Design review of a nanobody against a Megamimivirinae SUI1 homolog

The target was the protein translation factor SUI1 homolog from Megamimivirinae.

Target sequence: MLNRIIYDPFNDGLDTEQHFEKIHIKTKQRTKTKSITIIENIPEKIDLKLFLKKLKYTFHCSGSIQQNYDDDSKFIQLSGDHRELVKNFLIKNSIVKESNIVMHGY

Starting nanobody, numbered sequentially rather than by an antibody scheme: AVQLQASGGGFVQPGGSLRLSCAASGFPFDLYSMGWFRQAPGKEREFVSYISWLGGRTYYEDSVKGRFTISRDNSKNTVYLQMNSLRAEDTATYYCAAADYSRGYTRPEGYDYWGQGTQVTVSS

In silico complex, binder last:
């Protein structure tokens, strides 16, 4: 049975979903008018520096790579609320399927 | 201004090899996916190969798999197509192209910028 019928024909059986843990996209309110976007559980195979550079280019925002104190895992922080834009970006670039993205509110 | 300068074409015997280069300027090369297309006289432009901006992901049209290898060097803003075991049917003008994201990599409409092409002629 062909596995490319319903989803990304770009990479049929070699789907971009490289790990089974979901990517988390959430926002924190820094002030009444300023927020940040946080992206967690980015697959280890992804070059984080290049990925951040692309996000900053695409969304015209600042950002940085941060590290969790507890387990040394890394995440991306972007200035502003870009949750939906990041979701759409991940889908358009075939990085993950929509079903593997978890969106969080404030 | 955006430029994609393709080079490395030429005349070669069947079974021979050529390495095409495409030097880019005017856009952030490391953030763009790159493709190679070819067009023989009287035919439609057809997909040859693709390499993602995120690296590691390459795709090939079936007739060139195992013979052609796409690669990129972001430090030189250059994408390459190593063409081995060339056949007469590989004769075409080869075009490099750049895309902001990777959906629809086999279609010319999925690409934002195009090079002028380089001629590859395979004949005994």
């Amino acid at each position: 049975m062909l596995n490319r019928i319903i989803y990304d024909p770009f990479n049929d059986g070699l789907d971009t979903e490289q790990h089974f843990e979901k990517i988390h996209i959430k926002t924190k309110q820094r002030t009444k008018t300023k927020s940040i976007t946080i992206i967690e559980n980015i697959p280890e195979k992804i070059d984080l520096k290049l990925f951040l550079k692309k996000l900053k280019y695409t969304f015209h925002c600042s950002g940085s790579i941060q590290q969790n104190y507890d387990d040394d895992s890394k995440f991306i922080q972007l200035s502003g609320d870009h949750r939906e834009l990041v979701k759409n970006f991940l889908i358009k670039n075939s990085i993950v399927k929509e079903s593997n993205i978890v969106m969080h509110g404030y | 201004a955006v430029q994609l300068q393709a080079s490395g074409g030429g005349f070669v015997q069947p079974g021979g090899s050529l390495r095409l280069s495409c030097a880019a300027s005017g856009f952030p090369f490391d953030l763009y996916s790159m493709g190679w297309f070819r067009q023989a006289p009287g035919k439609e432009r057809e997909f040859v190969s693709y390499i993602s901006w995120l690296g590691g992901r390459t795709y090939y049209e079936d007739s060139v798999k195992g013979r052609f290898t796409i690669s990129r060097d972001n430090s030189k803003n250059t994408v390459y197509l190593q063409m081995n075991s060339l056949r007469a049917e590989d004769t075409a003008t080869y075009y490099c192209a750049a895309a902001d994201y990777s959906r629809g990599y086999t279609r010319p409409e999925g690409y934002d910028y195009w090079g002028q092409g380089t001629q590859v002629t395979v004949s005994s």

All structures and binding outcomes described here were computed, not measured.

The first design changed the binder's Tyr101 to Asp and Gly110 to Ser, both in CDR3. Tyr101 had rested against target Lys92, while Gly110 had no consistent contact. Against the starting nanobody, the predicted advantage went to the variant, which became the baseline. Asp101 still lay against Lys92, and Ser110 found no lasting partner. A carboxylate plausibly suited the lysine's positive charge better than a ring did, although the two replacements were not separated.

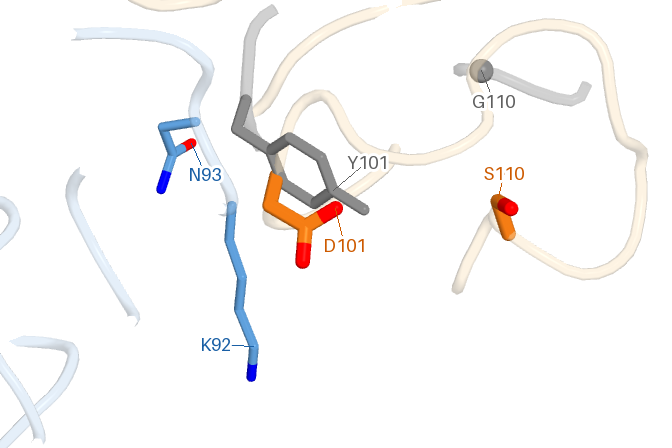
Tyr101 to Asp and Gly110 to Ser, with old side chains in gray, new ones in orange, and target Lys92 and Asn93 in blue. Dashes in these pictures mark polar contacts in a single prediction; only those that persist from model to model count as bonds in the text.

The next design changed Leu31 to Asp in CDR1 and Asp101 to Glu in CDR3. Leu31 had packed against target Lys53, Lys54 and Tyr57, with a backbone hydrogen bond to Lys54, and Asp101 had touched Lys92. The computed verdict was a large loss, and neither replacement was kept. The binder could no longer be placed reliably on the target. Losing the leucine's packing seemed a likelier cause than lengthening an acidic side chain.

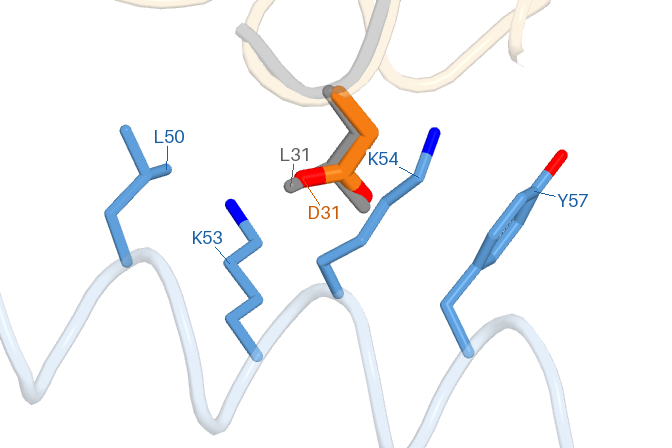
Leu31 to Asp, laid onto the baseline's pose, with target Leu50, Lys53, Lys54 and Tyr57.

In CDR2, Arg57 to Gly was paired with Tyr59 to Leu. Arg57 had only grazed target Asp8, and Tyr59 had no regular partner. With both replacements present, the binder's hold was predicted to stay about the same, so the baseline stood. Gly57 brushed target Pro9 and Leu59 packed against Tyr7, but the binder shifted, and its Trp53 and Leu54 lost their packing against target Asn93 and Ile46, respectively. The gains and losses may have cancelled.

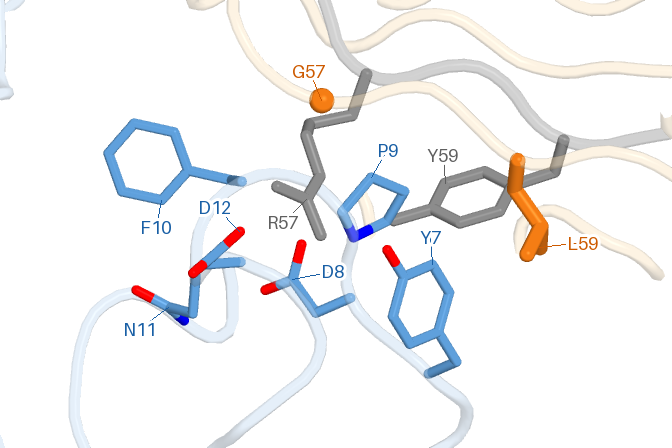
Arg57 to Gly and Tyr59 to Leu, with the target stretch from Tyr7 to Asp12.

Leu31 to Asp was then made alone, replacing the side chain that lay across target Lys53, Lys54 and Tyr57. In that event, affinity was expected to fall sharply, and the replacement was dropped. No dependable bound arrangement emerged, so this change sufficed without Glu101. Nearby lysines had not made the site suitable for an acid, probably because their hydrocarbon stems and the tyrosine ring formed a surface that needed nonpolar cover.

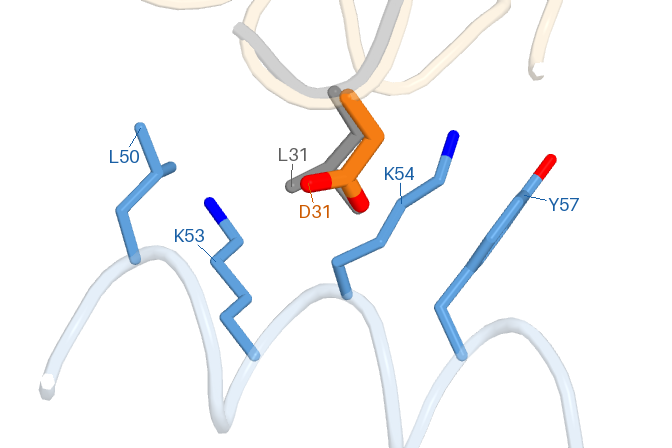
Leu31 to Asp, superimposed on the baseline's pose beside target Leu50, Lys53, Lys54 and Tyr57.

Another design combined Arg57 to Tyr in CDR2 with Asp100 to Tyr in CDR3. Arg57 had skimmed target Asp8, while Asp100 had made a salt bridge and a backbone hydrogen bond to target Lys54. The modelled comparison with the baseline was a tie, and the pair was not adopted. The binder's Tyr57 made no stable contact. Tyr100 kept the backbone bond, packed against target Lys54 and Tyr57, and hydrogen-bonded to Thr58. However, the binder moved, parting its Tyr32 from target Tyr57 and its Leu54 from target Ile95, which perhaps offset the new contacts.

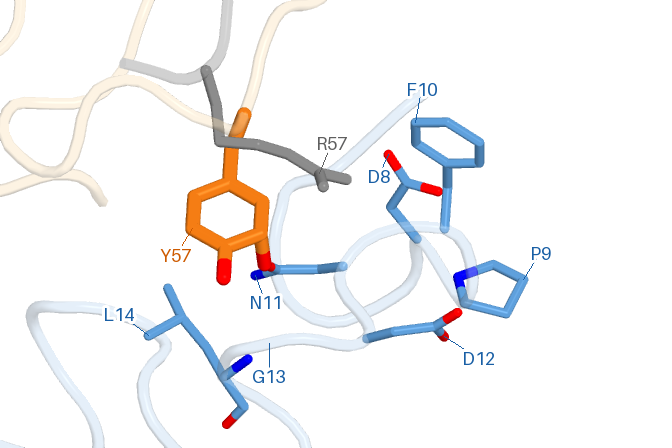
Arg57 to Tyr, with the target segment from Asp8 to Leu14.

Asp101 to Phe altered the CDR3 residue lying against target Lys92. The verdict on predicted binding was a loss, and Asp101 stayed. Phe101 still touched Lys92, but binder Trp53 stopped packing against target Asn93. Together with the first design, this suggested that a small polar side chain suited the position better than an aromatic one.

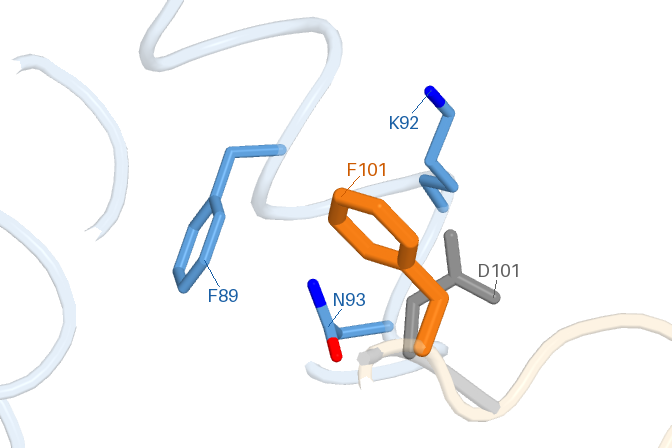
Asp101 to Phe, with target Phe89, Lys92 and Asn93.

Asp100 to Leu was next combined with Asp101 to Phe, replacing the CDR3 acids that met target Lys54 and Lys92. With these in place, the modelled hold loosened, and the baseline was retained. Leu100 kept the backbone bond to Lys54 and exchanged the salt bridge for packing against target Lys54 and Tyr57, while Phe101 lay against Lys92. The added packing apparently did not make up for the phenylalanine.

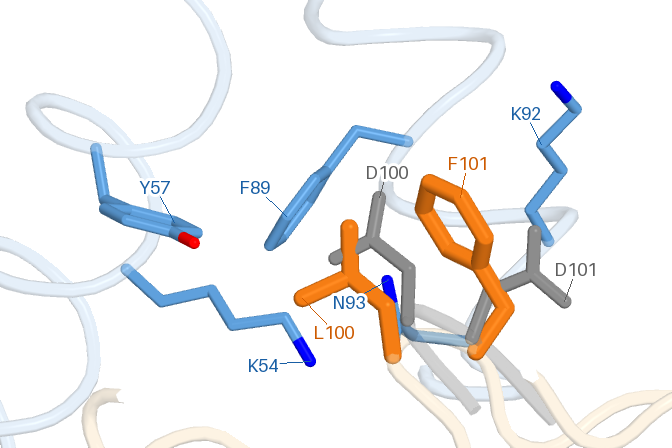
Asp100 to Leu and Asp101 to Phe, with target Lys54, Tyr57, Phe89, Lys92 and Asn93.

Ser102 to Asp changed a CDR3 residue that had touched target Asn93 and shared a backbone-to-backbone hydrogen bond with Lys92. Given this replacement, affinity was expected to increase, and Asp102 joined Asp101 and Ser110 in the baseline. It kept the Asn93 contact, but the backbone bond was not seen in this model, so its contacts did not explain the gain. Extra negative charge near Lys92 may have helped at longer range.

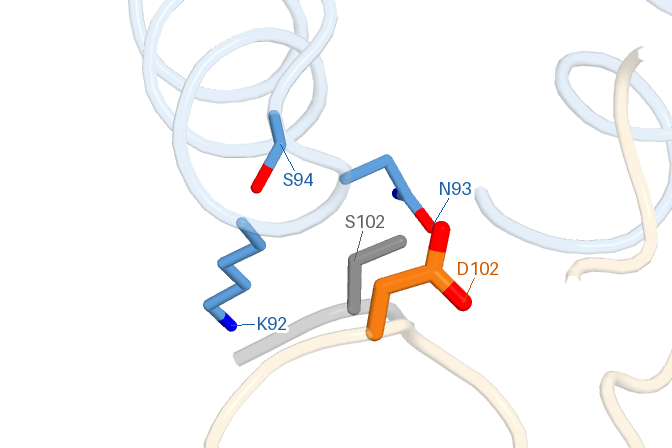
Ser102 to Asp, with target Lys92, Asn93 and Ser94.

Trp53 to Ser in CDR2 came with Asp100 to Arg in CDR3. Trp53 had nestled among target Leu50, Phe51, Lys54, Phe89 and Asn93, hydrogen-bonding to the last, and Asp100 had paired with Lys54. In predicted binding, the advantage went to the baseline by a wide margin. Ser53 hydrogen-bonded to Lys54, and Arg100 kept only the backbone bond. Binder Leu54 left target Ile46 for Leu50, Lys54 and Phe89, seemingly a poor substitute for the missing ring. Placing arginine beside a lysine could also have contributed.

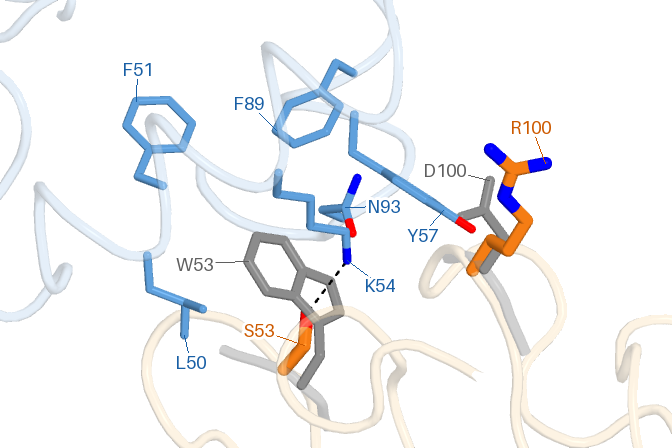
Trp53 to Ser and Asp100 to Arg, with target Leu50, Phe51, Lys54, Tyr57, Phe89 and Asn93.

Pro28 to Trp replaced a CDR1 residue that sat against target Tyr57. The computed verdict was a heavy loss, and proline was kept. The variant had no trustworthy pose from which to read contacts. Tryptophan may have been too bulky there, or the loop may have depended on proline's rigidity.

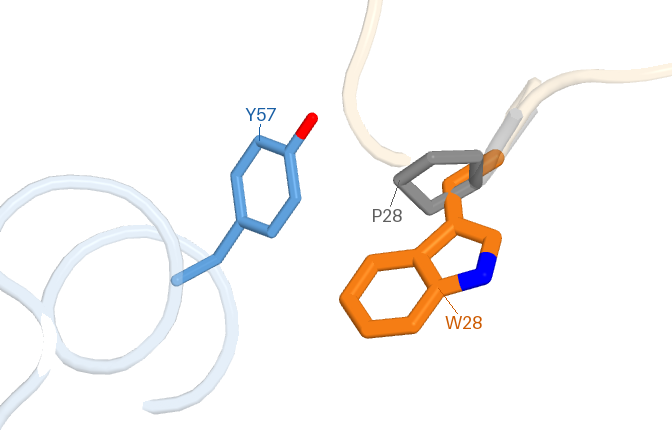
Pro28 to Trp, with target Tyr57.

Tyr32 to Val in CDR1 was joined by Asp102 to Tyr in CDR3. Tyr32 had packed against and hydrogen-bonded to target Tyr57, and Asp102 had touched Asn93. With both present, the hold was predicted to loosen greatly, and the design was set aside. Its placement on the target was uncertain. Valine lacks tyrosine's reach and hydroxyl, and the other replacement removed an apparently useful acid, so either could have been responsible.

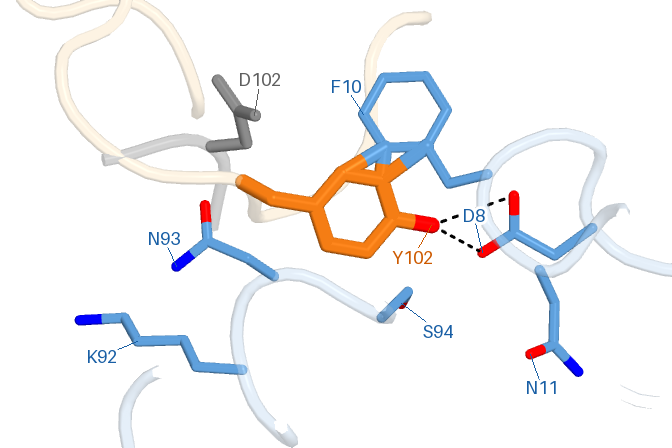
Asp102 to Tyr, with target Asp8, Phe10, Asn11, Lys92, Asn93 and Ser94.

Arg57 to Ile followed in CDR2. In the current baseline, this arginine hydrogen-bonded to the backbone of target Asn93. With the replacement, affinity was expected to decrease, and it was not carried forward. Ile57 only grazed target Ile6, the pose moved, and binder Leu54 lost target Ile46. A hydrocarbon side chain could not supply the hydrogen bond, which probably mattered.

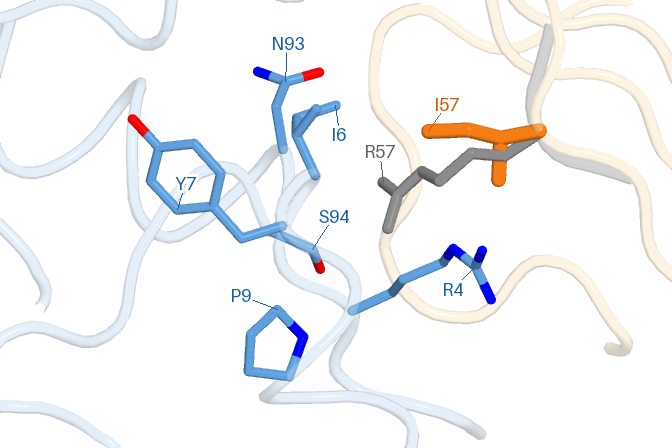
Arg57 to Ile, with target Arg4, Ile6, Tyr7, Pro9, Asn93 and Ser94.

Arg57 to Leu replaced the same partner of the target's Asn93 backbone. Compared for predicted binding, the baseline again came out ahead. Leu57 made only glancing contact with target Pro9. Nothing was lost elsewhere, which pointed to the arginine's own bond or charge as the missing contribution.

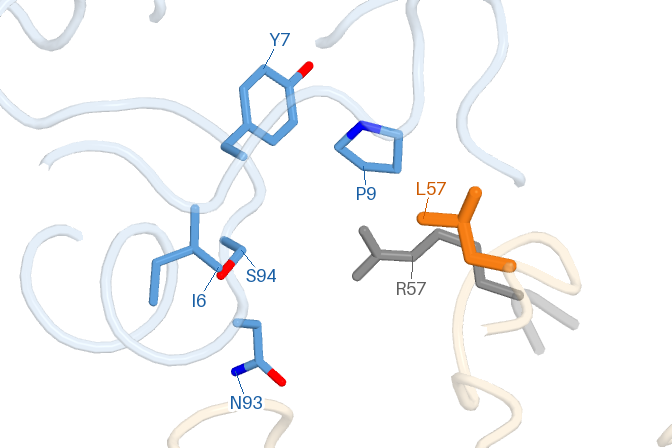
Arg57 to Leu, with target Ile6, Tyr7, Pro9, Asn93 and Ser94.

Arg57 to Val put a short, branched side chain where arginine had reached target Asn93. The modelled verdict was a loss, leaving the baseline unchanged. Val57 had no persistent contact, and binder Leu54 came away from target Ile46. Valine presumably lacked both the length and the polarity to engage this surface.

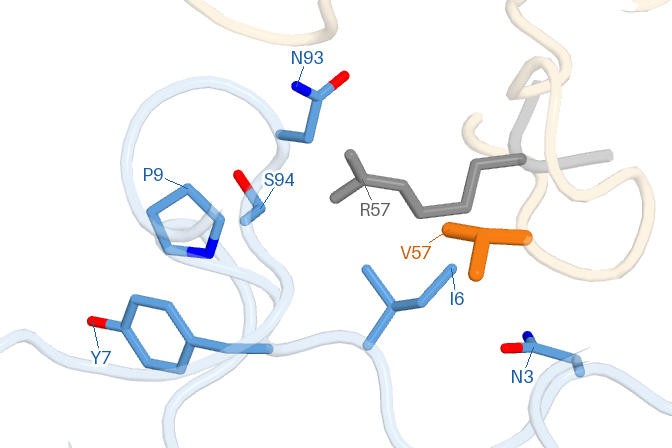
Arg57 to Val, with target Asn3, Ile6, Tyr7, Pro9, Asn93 and Ser94.

Arg57 to Trp exchanged that link to target Asn93 for a large aromatic ring. With tryptophan present, the predicted hold loosened, and arginine stayed. Trp57 did pack against target Ile5, but this contact near the chain's start seemed worth less than the polar one it replaced.

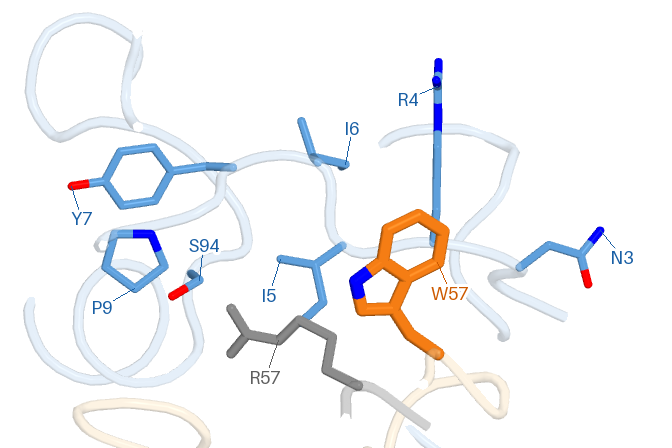
Arg57 to Trp, with target Asn3 through Tyr7, Pro9 and Ser94.

Arg57 to Met was paired with Asp101 to Asn, changing the binder residues that met target Asn93 and Lys92, respectively. In this case, affinity was expected to stay about level, and the baseline remained. Met57 brushed target Arg4, and Asn101 stayed against Lys92. The contacts did not explain why losing the arginine was tolerated here. Flexible methionine may have been easier to accommodate, or asparagine may have compensated. Either way, a charge at position 101 did not appear essential.

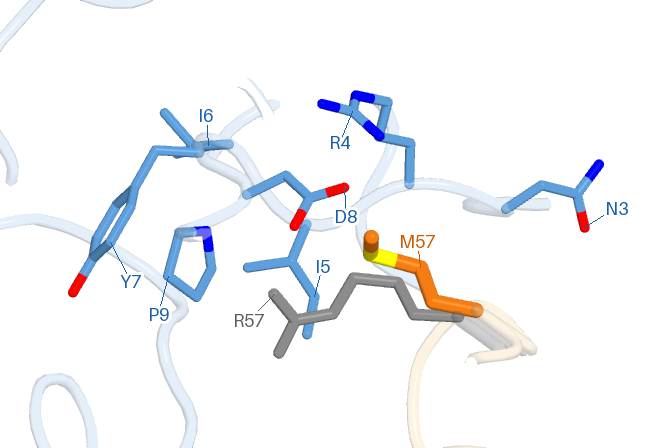
Arg57 to Met, with the target stretch from Asn3 to Pro9.

Pro28 to Ile in CDR1 was combined with Trp53 to Glu in CDR2. Pro28 had leaned on target Tyr57, and Trp53 had occupied the site around Leu50, Phe51 and Phe89. The computed comparison strongly favored the baseline, and the variant could not be positioned with confidence. Burying a carboxylate among those nonpolar residues would likely be costly, although the loss of proline could also have mattered.

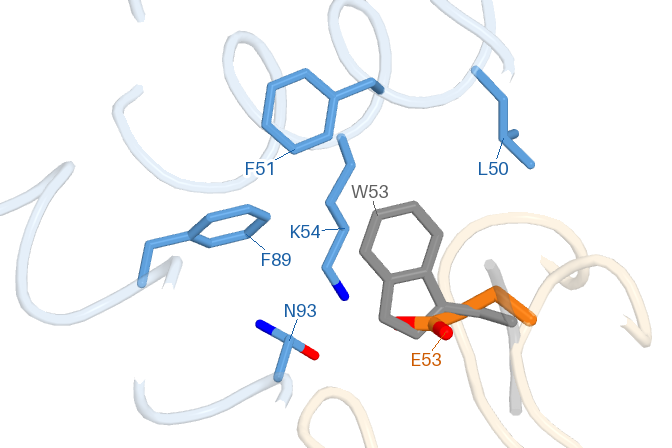
Trp53 to Glu, laid onto the baseline's pose, with target Leu50, Phe51, Lys54, Phe89 and Asn93.

Gly55 to Leu in CDR2 was made with Asp100 to Ser in CDR3. Gly55 had no settled contact, while Asp100 held target Lys54 through its salt bridge and backbone bond. The predicted verdict was a gain, and both replacements entered the baseline. Leu55 packed against target Lys45, and Ser100 kept the backbone bond without the salt bridge. Binder Leu54 also gained target Leu50, and binder Arg57 gained Pro9. Broader CDR2 packing was a plausible cause, but neither replacement was tested alone.

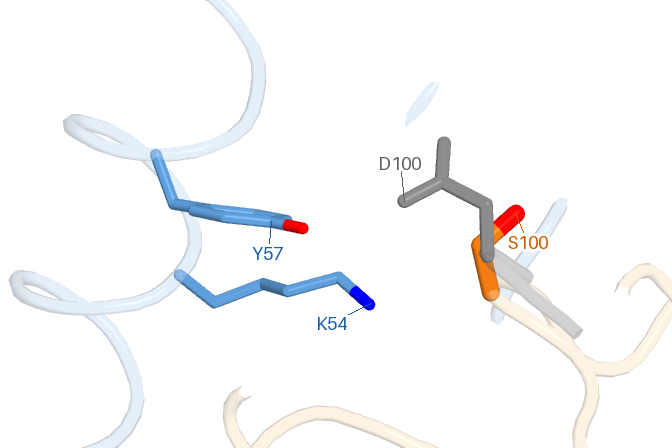
Asp100 to Ser, with target Lys54 and Tyr57.

That design was the best overall, carrying Gly55 to Leu, Asp100 to Ser, Tyr101 to Asp, Ser102 to Asp and Gly110 to Ser. Its predicted binding was far better than the starting nanobody's, and its interface was modelled with confidence.

Final sequence: AVQLQASGGGFVQPGGSLRLSCAASGFPFDLYSMGWFRQAPGKEREFVSYISWLLGRTYYEDSVKGRFTISRDNSKNTVYLQMNSLRAEDTATYYCAAASDDRGYTRPESYDYWGQGTQVTVSS

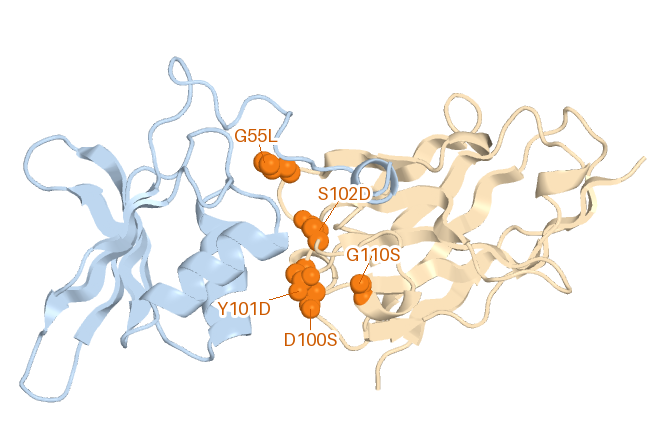
The whole final complex, with the target in pale blue, the binder in pale orange, and side chains that differ from the start as orange spheres.

The predictions favored a binder that covered the target's helical face with nonpolar and aromatic side chains. In CDR1, that meant compact Pro28 and aromatic Tyr32 against target Tyr57, and aliphatic Leu31 across Lys53, Lys54 and Tyr57. Binder Asp30 added a salt bridge to Lys53 but was never varied. In CDR2, the large ring of Trp53 occupied the site around target Leu50, Phe51 and Phe89, while binder Leu54 and Leu55 extended the packing toward target Ile46, Ile95 and Lys45. The evidence was most direct for Pro28 and Leu31, since Tyr32 and Trp53 were changed only alongside other residues.

Around that core, the predictions favored polar residues. Binder Arg57 was best retained, and in the final model it packed against target Pro9, formed a salt bridge with Asp12 and bonded to the Ser94 backbone, despite the like charge of Lys45 nearby. Binder positions 101 and 102 suited small polar side chains near target Lys92 and Asn93, with aspartate preferred over serine at 102, and the backbones of Asp102 and Arg103 bonded to that of Lys92 in the final complex. Position 100 kept its backbone bond to target Lys54 with every side chain tried, and its salt bridge appeared dispensable.

The predictions argued against an acid at binder position 31, tryptophan at 28, an aromatic ring at 101, and isoleucine, leucine, valine or tryptophan at 57. Less directly, they also argued against giving up the rings at 32 and 53, and they showed no benefit from new contacts that came at the cost of the existing CDR1 and CDR2 packing.